Scientist: The target is a core-binding (CB) domain-containing protein from Eubacteriales, with this sequence: MKKRSCRRTGFEQEQHDRAIRVRKMTDAQLCAYLDELEARNQPIVISQDELEKVINGFIDSLATRSDTGLRVSDATIRKIRAMAVENGYLRPTGGGEA

The starting minibinder is: PSLKEMERIIRNFGRGFGEIMADEIDEGLSFEEVLEIAANGARTMPPYLARVFMEEVRKFLRELEERLRNS

Modelled complex:
Amino acid sequence: MKKRSCRRTGFEQEQHDRAIRVRKMTDAQLCAYLDELEARNQPIVISQDELEKVINGFIDSLATRSDTGLRVSDATIRKIRAMAVENGYLRPTGGGEA
Amino acid sequence: PSLKEMERIIRNFGRGFGEIMADEIDEGLSFEEVLEIAANGARTMPPYLARVFMEEVRKFLRELEERLRNS
């Protein structure tokens, strides 16, 4: 019979083991692990305002050169934004009440 | 919006993006370059929505490529 009364539960032992693994990771290993967790495709419901931010963020990113130096012309970006407004994905930015 | 409505909006946006980029392909942009542009921008999206978006863009470009082969 064991005399020690301080024993972790199975849950506490699993949590402890996870923490030890994380502490042993290099910065590169930890970043790769976090990237994989974020790349897990879990469905979430977001507000309409957040969805518009997602679409605007994509369109705004087109003005930035890709990793290989590709970029989208301002004229093409304007077409994409106009398409999004016309279809109701975005609200017009500069239009007062018409 | 519901999850299905969010998916529909992102799919429609992806198809509309593809339609506009088709004009750029006529002017000399390759299908791979369009996919790179889309993928680079999709990095700003939540991963789930990025996958839905990219799936529709790839589908549209495949359909466009088939049409060009048959014309």

Colleague: All structures and outcomes here are computed rather than measured, so real binding may differ.

Scientist: The first candidate is E24Q, in helix 1, where the glutamate packs against and hydrogen-bonds to target T76. Does it outperform the starting design?

Colleague: No, predicted binding is on par, so the start remains the baseline. Glutamine keeps the hydrogen bond, suggesting that the charge is dispensable.

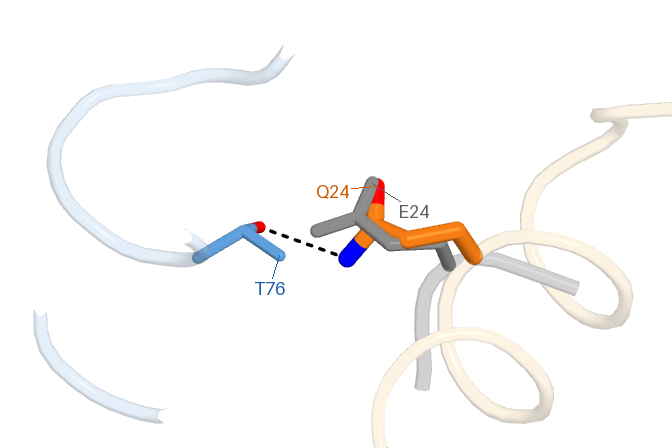
E24Q beside target T76, with the old side chain gray, the new one orange and target residues blue. These views use one predicted model apiece and draw its polar contacts as dashes; the description keeps to bonds found in a majority of the models.

Scientist: In F13L+I20W+G41S+M45Y, helix 1's F13 sits among target I55, F58, I59, I80, M83, A84 and Y89. I20 meets target K79, I80 and M83, G41 grazes target F58, and M45 covers target V54 and F58. Is affinity gained or lost?

Colleague: Predicted affinity falls sharply, and no reliable binding mode emerges. Shrinking F13 while enlarging other interface residues may spoil the hydrophobic fit.

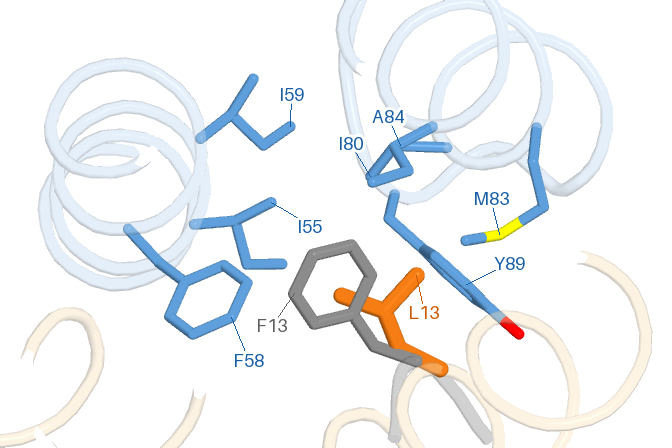
F13L, laid onto the earlier pose, among target I55, F58, I80 and Y89.

Scientist: What is the effect of G41S alone? This helix 2 glycine only skims target F58 and S61.

Colleague: Neutral: modelled binding is essentially unaltered. Serine rests on target F58 and hydrogen-bonds to S61, so there seems to be room for a side chain.

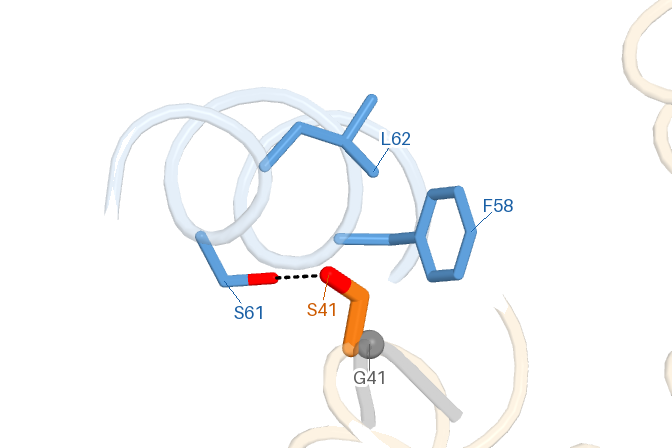
G41S beside target F58, S61 and L62.

Scientist: How does M6W+F13P+L49I+R51F rank? M6 contacts target V45 and I46, and F13 fills the hydrophobic pocket. In helix 3, L49 brushes target I46 and L51, and R51 meets target N41.

Colleague: Far below the baseline, with no dependable predicted complex. Proline probably disrupts helix 1 as well as removing the aromatic ring, though the other substitutions may contribute.

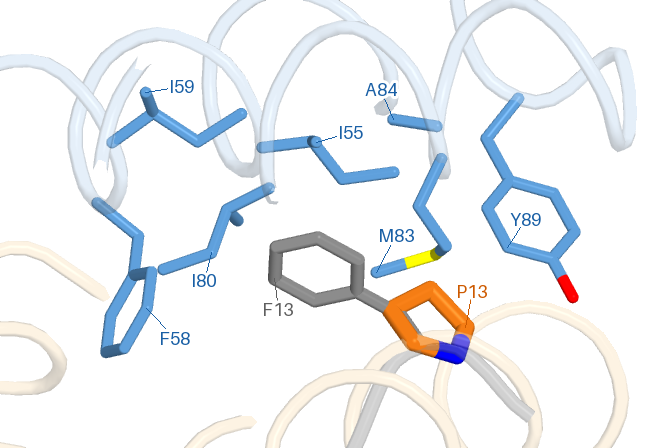
F13P, laid onto the earlier pose, among target I55, F58, I80 and Y89.

Scientist: Take P1M+E33D+E36D+N40H. Terminal P1 touches target S47 and Q48. In helix 2, E33 meets target L70, E36 hydrogen-bonds to target S66 and T68, and N40 rests on target S66. Does it beat the baseline?

Colleague: No, it is predicted to be on par. M1 makes a backbone hydrogen bond with target I46, D33 keeps target L70, and H40 bonds to target S61 and T64. The shorter D36 loses its hydrogen bonds, so gains and losses may cancel.

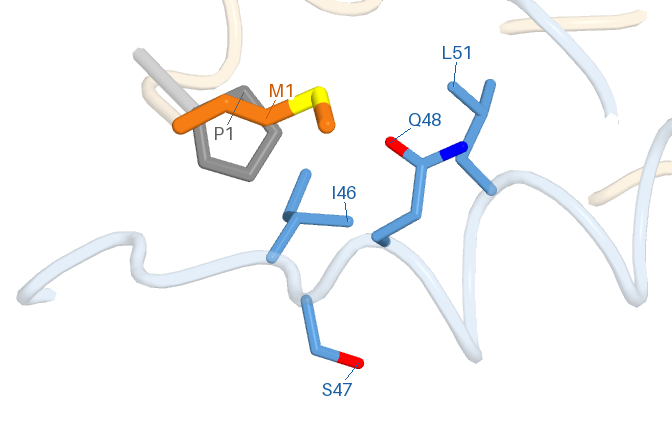
P1M near target I46, S47, Q48 and L51, with the old binder laid onto the new pose.

Scientist: Does I9V+I20L+E36D+A38I gain or lose affinity? Helix 1's I9 contacts target L51 and Y89, and I20 target K79, I80 and M83. E36 bonds to the target's S66–T68 loop, and A38 grazes target F58.

Colleague: It loses predicted affinity. V9 and L20 keep the same partners and I38 adds none, while D36 lets go of the loop. Aspartate's shorter reach is a plausible cause, though not isolated.

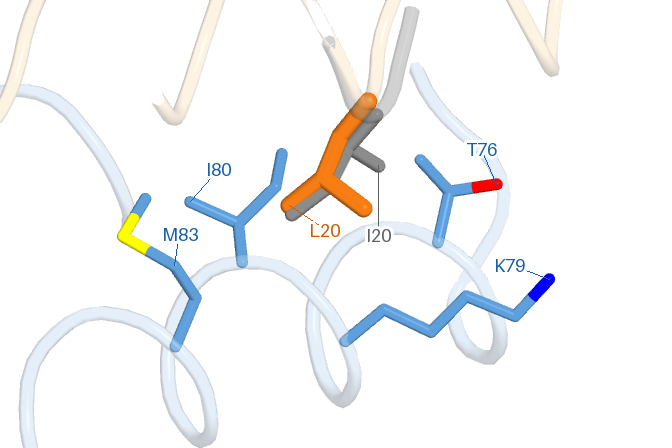
I20L beside target T76, K79, I80 and M83.

Scientist: How would you characterise E36K+N40V+G41A+Y48D? E36 and N40 hold that target loop, G41 lies near target F58, and helix 3's Y48 rests on target N41, Q42 and P43.

Colleague: Unfavourable: computed binding suffers. A41 reaches target F58 and L62, but K36 and V40 touch target T68 without hydrogen bonds, and D48 has no stable partner. Lost polar bonds and aromatic packing could both matter.

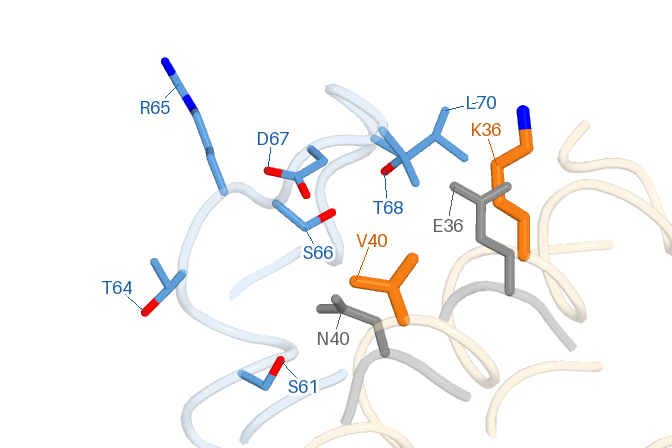
N40V and E36K beside target S66, D67, T68 and L70.

Scientist: Where does N40H alone rank? The asparagine leans on target S66.

Colleague: Above the baseline in predicted binding, so it becomes the new baseline. Histidine hydrogen-bonds to the backbone of target S61 and T64 and to the T64 side chain, and lies against R65 and S66. Binder E36 also gains a bond to the backbone of target T68. The ring, which can both donate and accept hydrogen bonds, probably suits the loop's exposed polar groups.

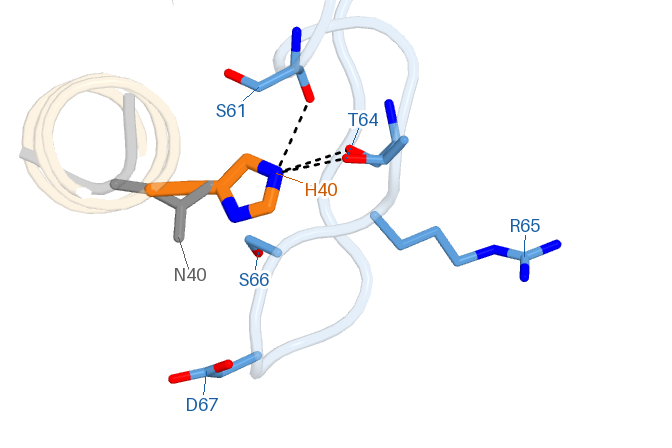
N40H among target S61, T64, R65 and S66.

Scientist: Does L3V+F13E+E36T+R43K outperform this baseline? L3 touches target P43, F13 occupies the pocket, E36 bonds to target T68, and helix 2's R43 forms a salt bridge with target D67.

Colleague: No, it is expected to underperform. V3 and K43 preserve their contacts, but T36 retains only target L70, and E13 hardly engages the pocket. A carboxylate is probably costly among those nonpolar residues.

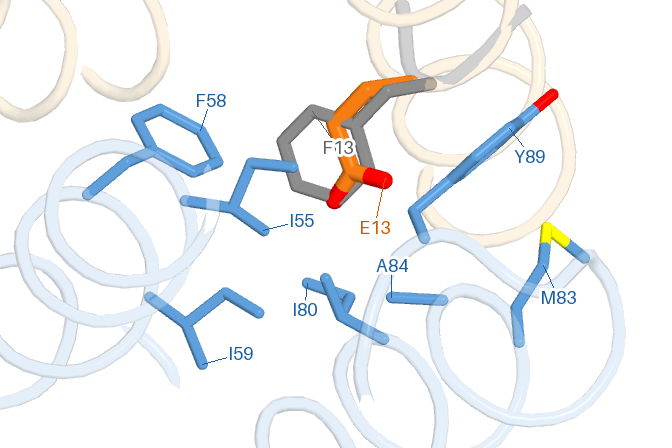
F13E among target I55, F58, I80 and Y89.

Scientist: Is affinity gained or lost with M6F, where the helix 1 methionine lies against target V45 and I46?

Colleague: Lost, by prediction. Phenylalanine keeps target I46 and trades V45 for L51. A flexible chain may follow this surface better than a rigid ring.

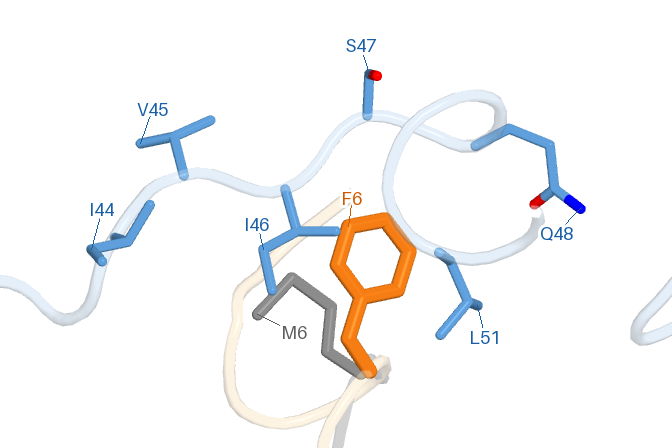
M6F beside target V45, I46 and L51.

Scientist: What does P1T+E33V+P47M+L49Y do? P1 contacts target S47 and Q48, and E33 target L70. In helix 3, P47 skims target A39, and L49 target I46 and L51.

Colleague: Modelled binding suffers. Y49 bonds to the backbone of target I44 and V33 keeps target L70, but T1 and M47 make only glancing contact. Binder M6 and E36 also lose contacts, which may outweigh the new bond.

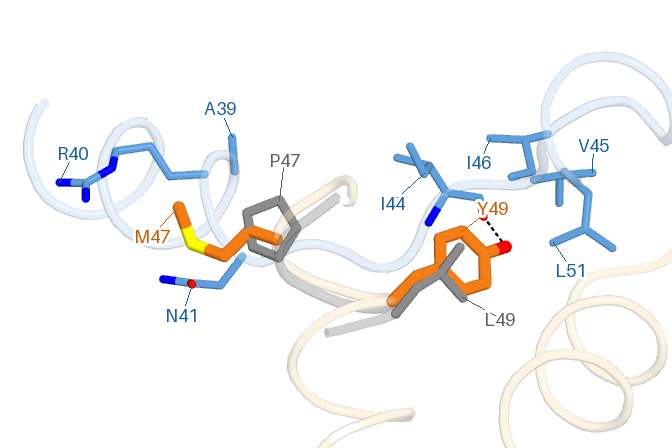
L49Y and P47M near target R40, N41, I44 and I46.

Scientist: How does G41H rank, given the glycine's faint contact with target F58 and S61?

Colleague: Level with the baseline in the predictions, so it is not kept. Histidine nestles against target F58, S61 and L62 and hydrogen-bonds to S61. Binder H40 loses its own bond to that serine and E36 loses packing, suggesting an even trade.

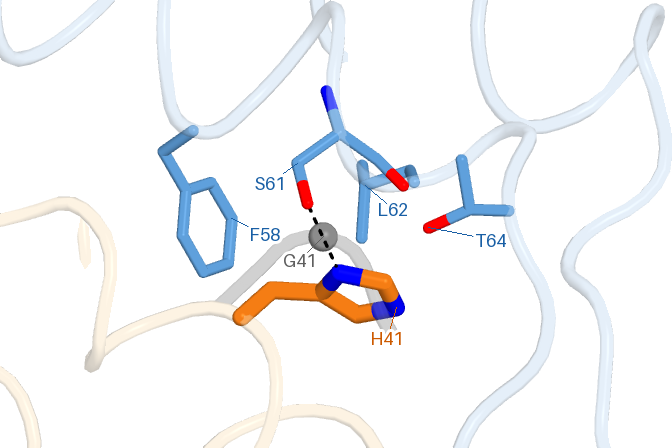
G41H beside target F58, S61, L62 and T64.

Scientist: Consider M6F+E33D+E36D+H40F. M6 meets target V45 and I46, E33 meets target L70, and E36 and H40 hydrogen-bond to the target's T64–T68 stretch. Does it beat the baseline?

Colleague: No, predicted binding is weaker. F40 touches target S61 and R65, but its ring cannot supply histidine's hydrogen bonds, and D36 nearly disengages. F6 shifts toward target E50 and L51; since M6F is unfavourable alone, the cost may be shared.

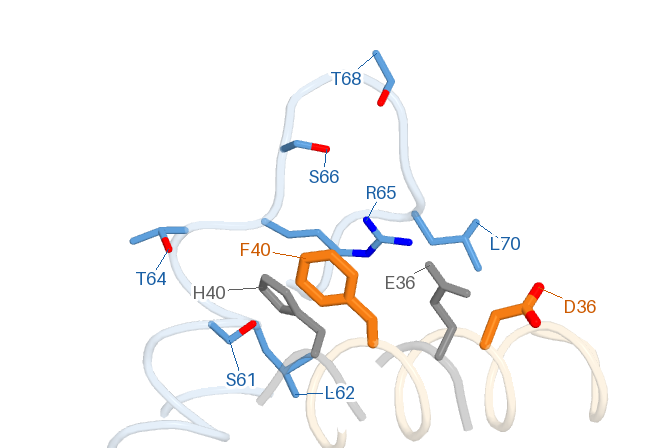
H40F and E36D near target S61, R65, T68 and L70.

Scientist: Does P1G+I9E+I20L+A38L gain or lose? P1 touches target S47 and Q48, I9 target L51 and Y89, and I20 target K79, I80 and M83, while A38 grazes target F58.

Colleague: It loses a great deal of predicted affinity. E9 keeps its partners and adds a backbone hydrogen bond to target Y89, but L20 loses target M83 and G1 makes little contact. Charge beside target L51 or crowding from binder L38 might contribute; the contacts alone don't explain so large a drop.

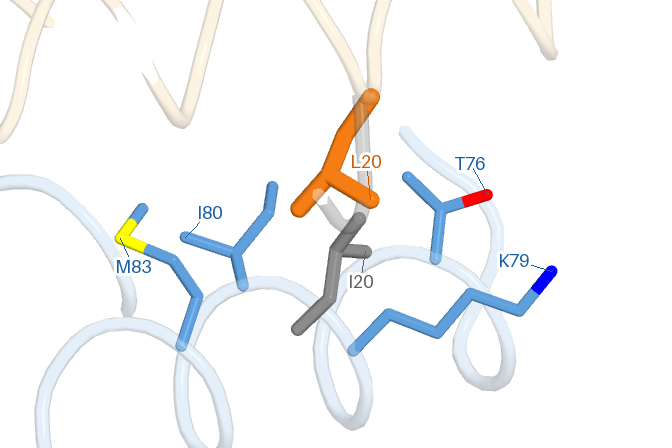
I20L beside target T76, K79, I80 and M83.

Scientist: What is the effect of A38G+H40N+Y48F+K59E? A38 brushes target F58, H40 bonds to target S61 and T64, Y48 touches target P43, and helix 3's K59 has no lasting contact.

Colleague: Unfavourable for computed binding. N40 loses the hydrogen bonds, F48 loses steady contact, and G38 and E59 add nothing. Undoing the helpful histidine likely explains part of it.

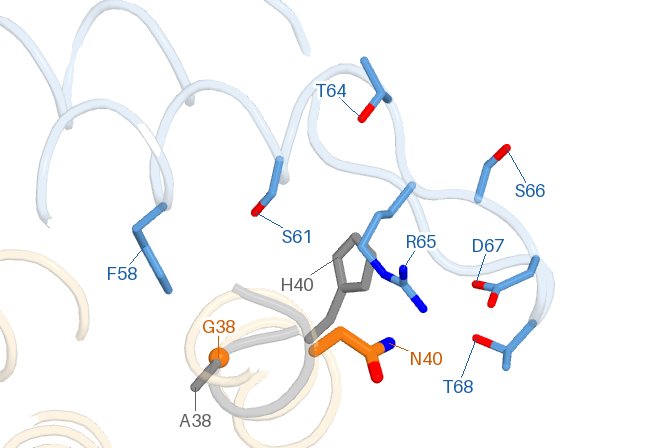
H40N and A38G near target F58, S61, T64 and R65.

Scientist: Where does R51D rank? In this baseline the helix 3 arginine only brushes target R40.

Colleague: Below the baseline in predicted binding. Aspartate finds no stable partner, and binder P1 and M6 lose contacts. Reversing the charge may shift this end of the interface, but the local contacts explain little.

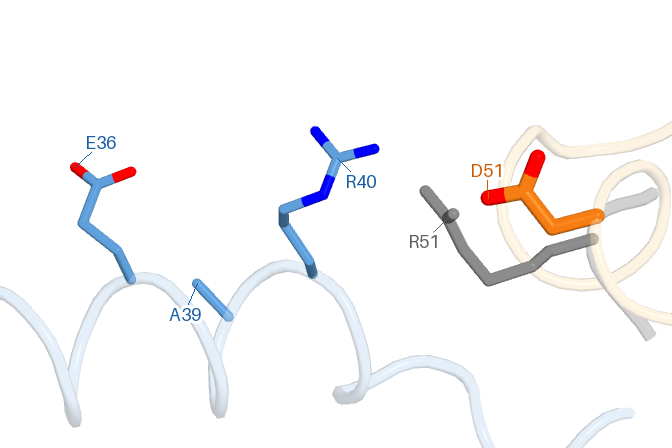
R51D near target E36, A39 and R40.

Scientist: Does F17V+E36Y+H40L+G41L outperform the baseline? Helix 1's F17 sits on target F58 and I80, E36 and H40 bond to the target loop, and G41 skims target F58 and S61.

Colleague: No, it is predicted to do far worse. V17 keeps its partners and L41 fits against target F58, S61 and L62, but Y36 and L40 scarcely reach the loop. Binder R43 also loses its salt bridge to target D67. Dismantling this polar network is a likely cause.

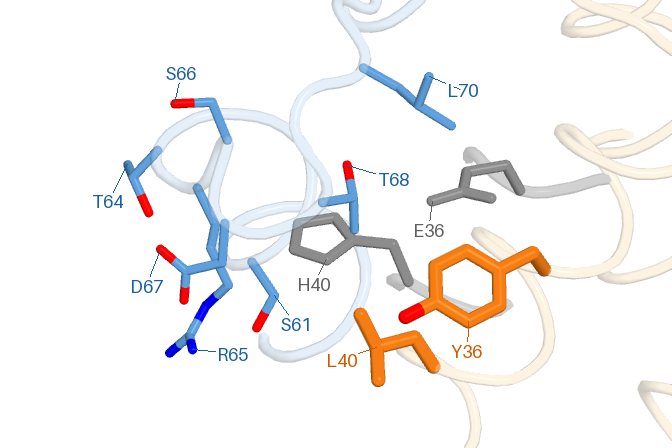
E36Y and H40L near target T64, S66, D67 and T68.

Scientist: In I9T+D23E+E32A+G41H, I9 contacts target L51 and Y89, and helix 1's D23 hardly reaches target K79. Helix 2's E32 has no steady partner, and G41 grazes target F58 and S61. Is affinity gained or lost?

Colleague: It gains predicted affinity, and all four substitutions are kept. T9 retains its partners, and the longer E23 forms a salt bridge with target K79. H41 lies against target F58 and L62 and bonds to S61, while binder H40 gives up its backbone bonds to target S61 and T64. Because G41H alone is neutral, the salt bridge is a plausible contributor, but no candidate isolates it.

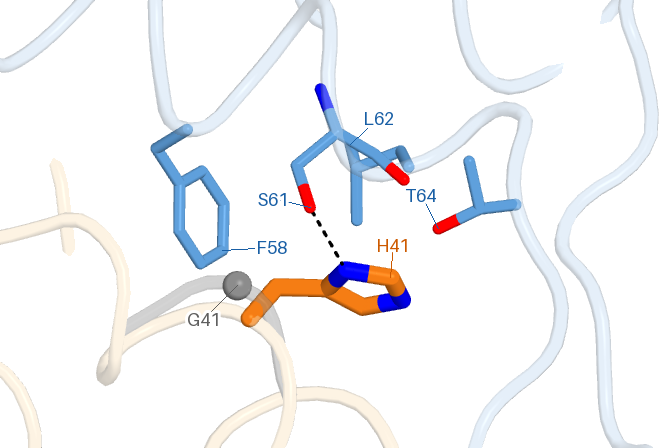
G41H beside target F58, S61, L62 and T64.

Scientist: Which design is best overall?

Colleague: The one carrying I9T+D23E+E32A+N40H+G41H, which has a confidently modelled interface and is predicted to bind better than the start: PSLKEMERTIRNFGRGFGEIMAEEIDEGLSFAEVLEIAAHHARTMPPYLARVFMEEVRKFLRELEERLRNS

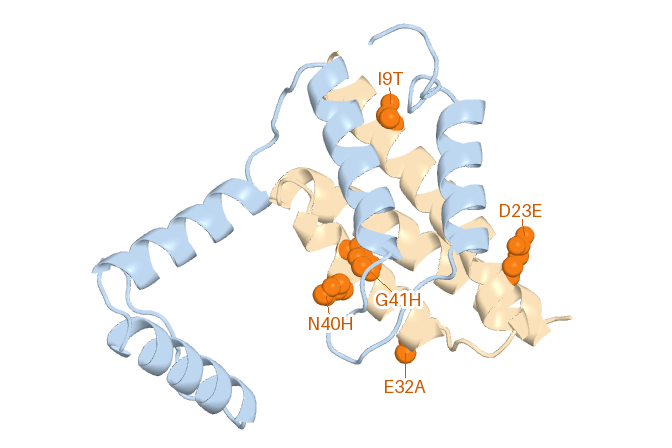
The final complex, with the target pale blue, the binder pale orange and side chains that differ from the start as orange spheres.

Scientist: What does this target want from a binder?

Colleague: The predictions favor a hydrophobic core with polar edges. Binder F13 fills the pocket between target I55, F58, I80 and Y89, supported by nonpolar F17, I20 and M45, while flexible M6 follows target V45 and I46.

Along the target's S61–T68 stretch, they favor hydrogen-bonding side chains with enough reach: binder H40, the only substitution to help alone, and E36. Binder R43 and E23 complement the charges of target D67 and K79, and binder position 41 tolerates serine or histidine.

The predictions disfavor M6F and R51D. With less certainty, since these come in combinations, they also disfavor replacing F13, shortening E36 or making position 40 nonpolar. Extra contacts seem to offer little when they displace those of a neighbour.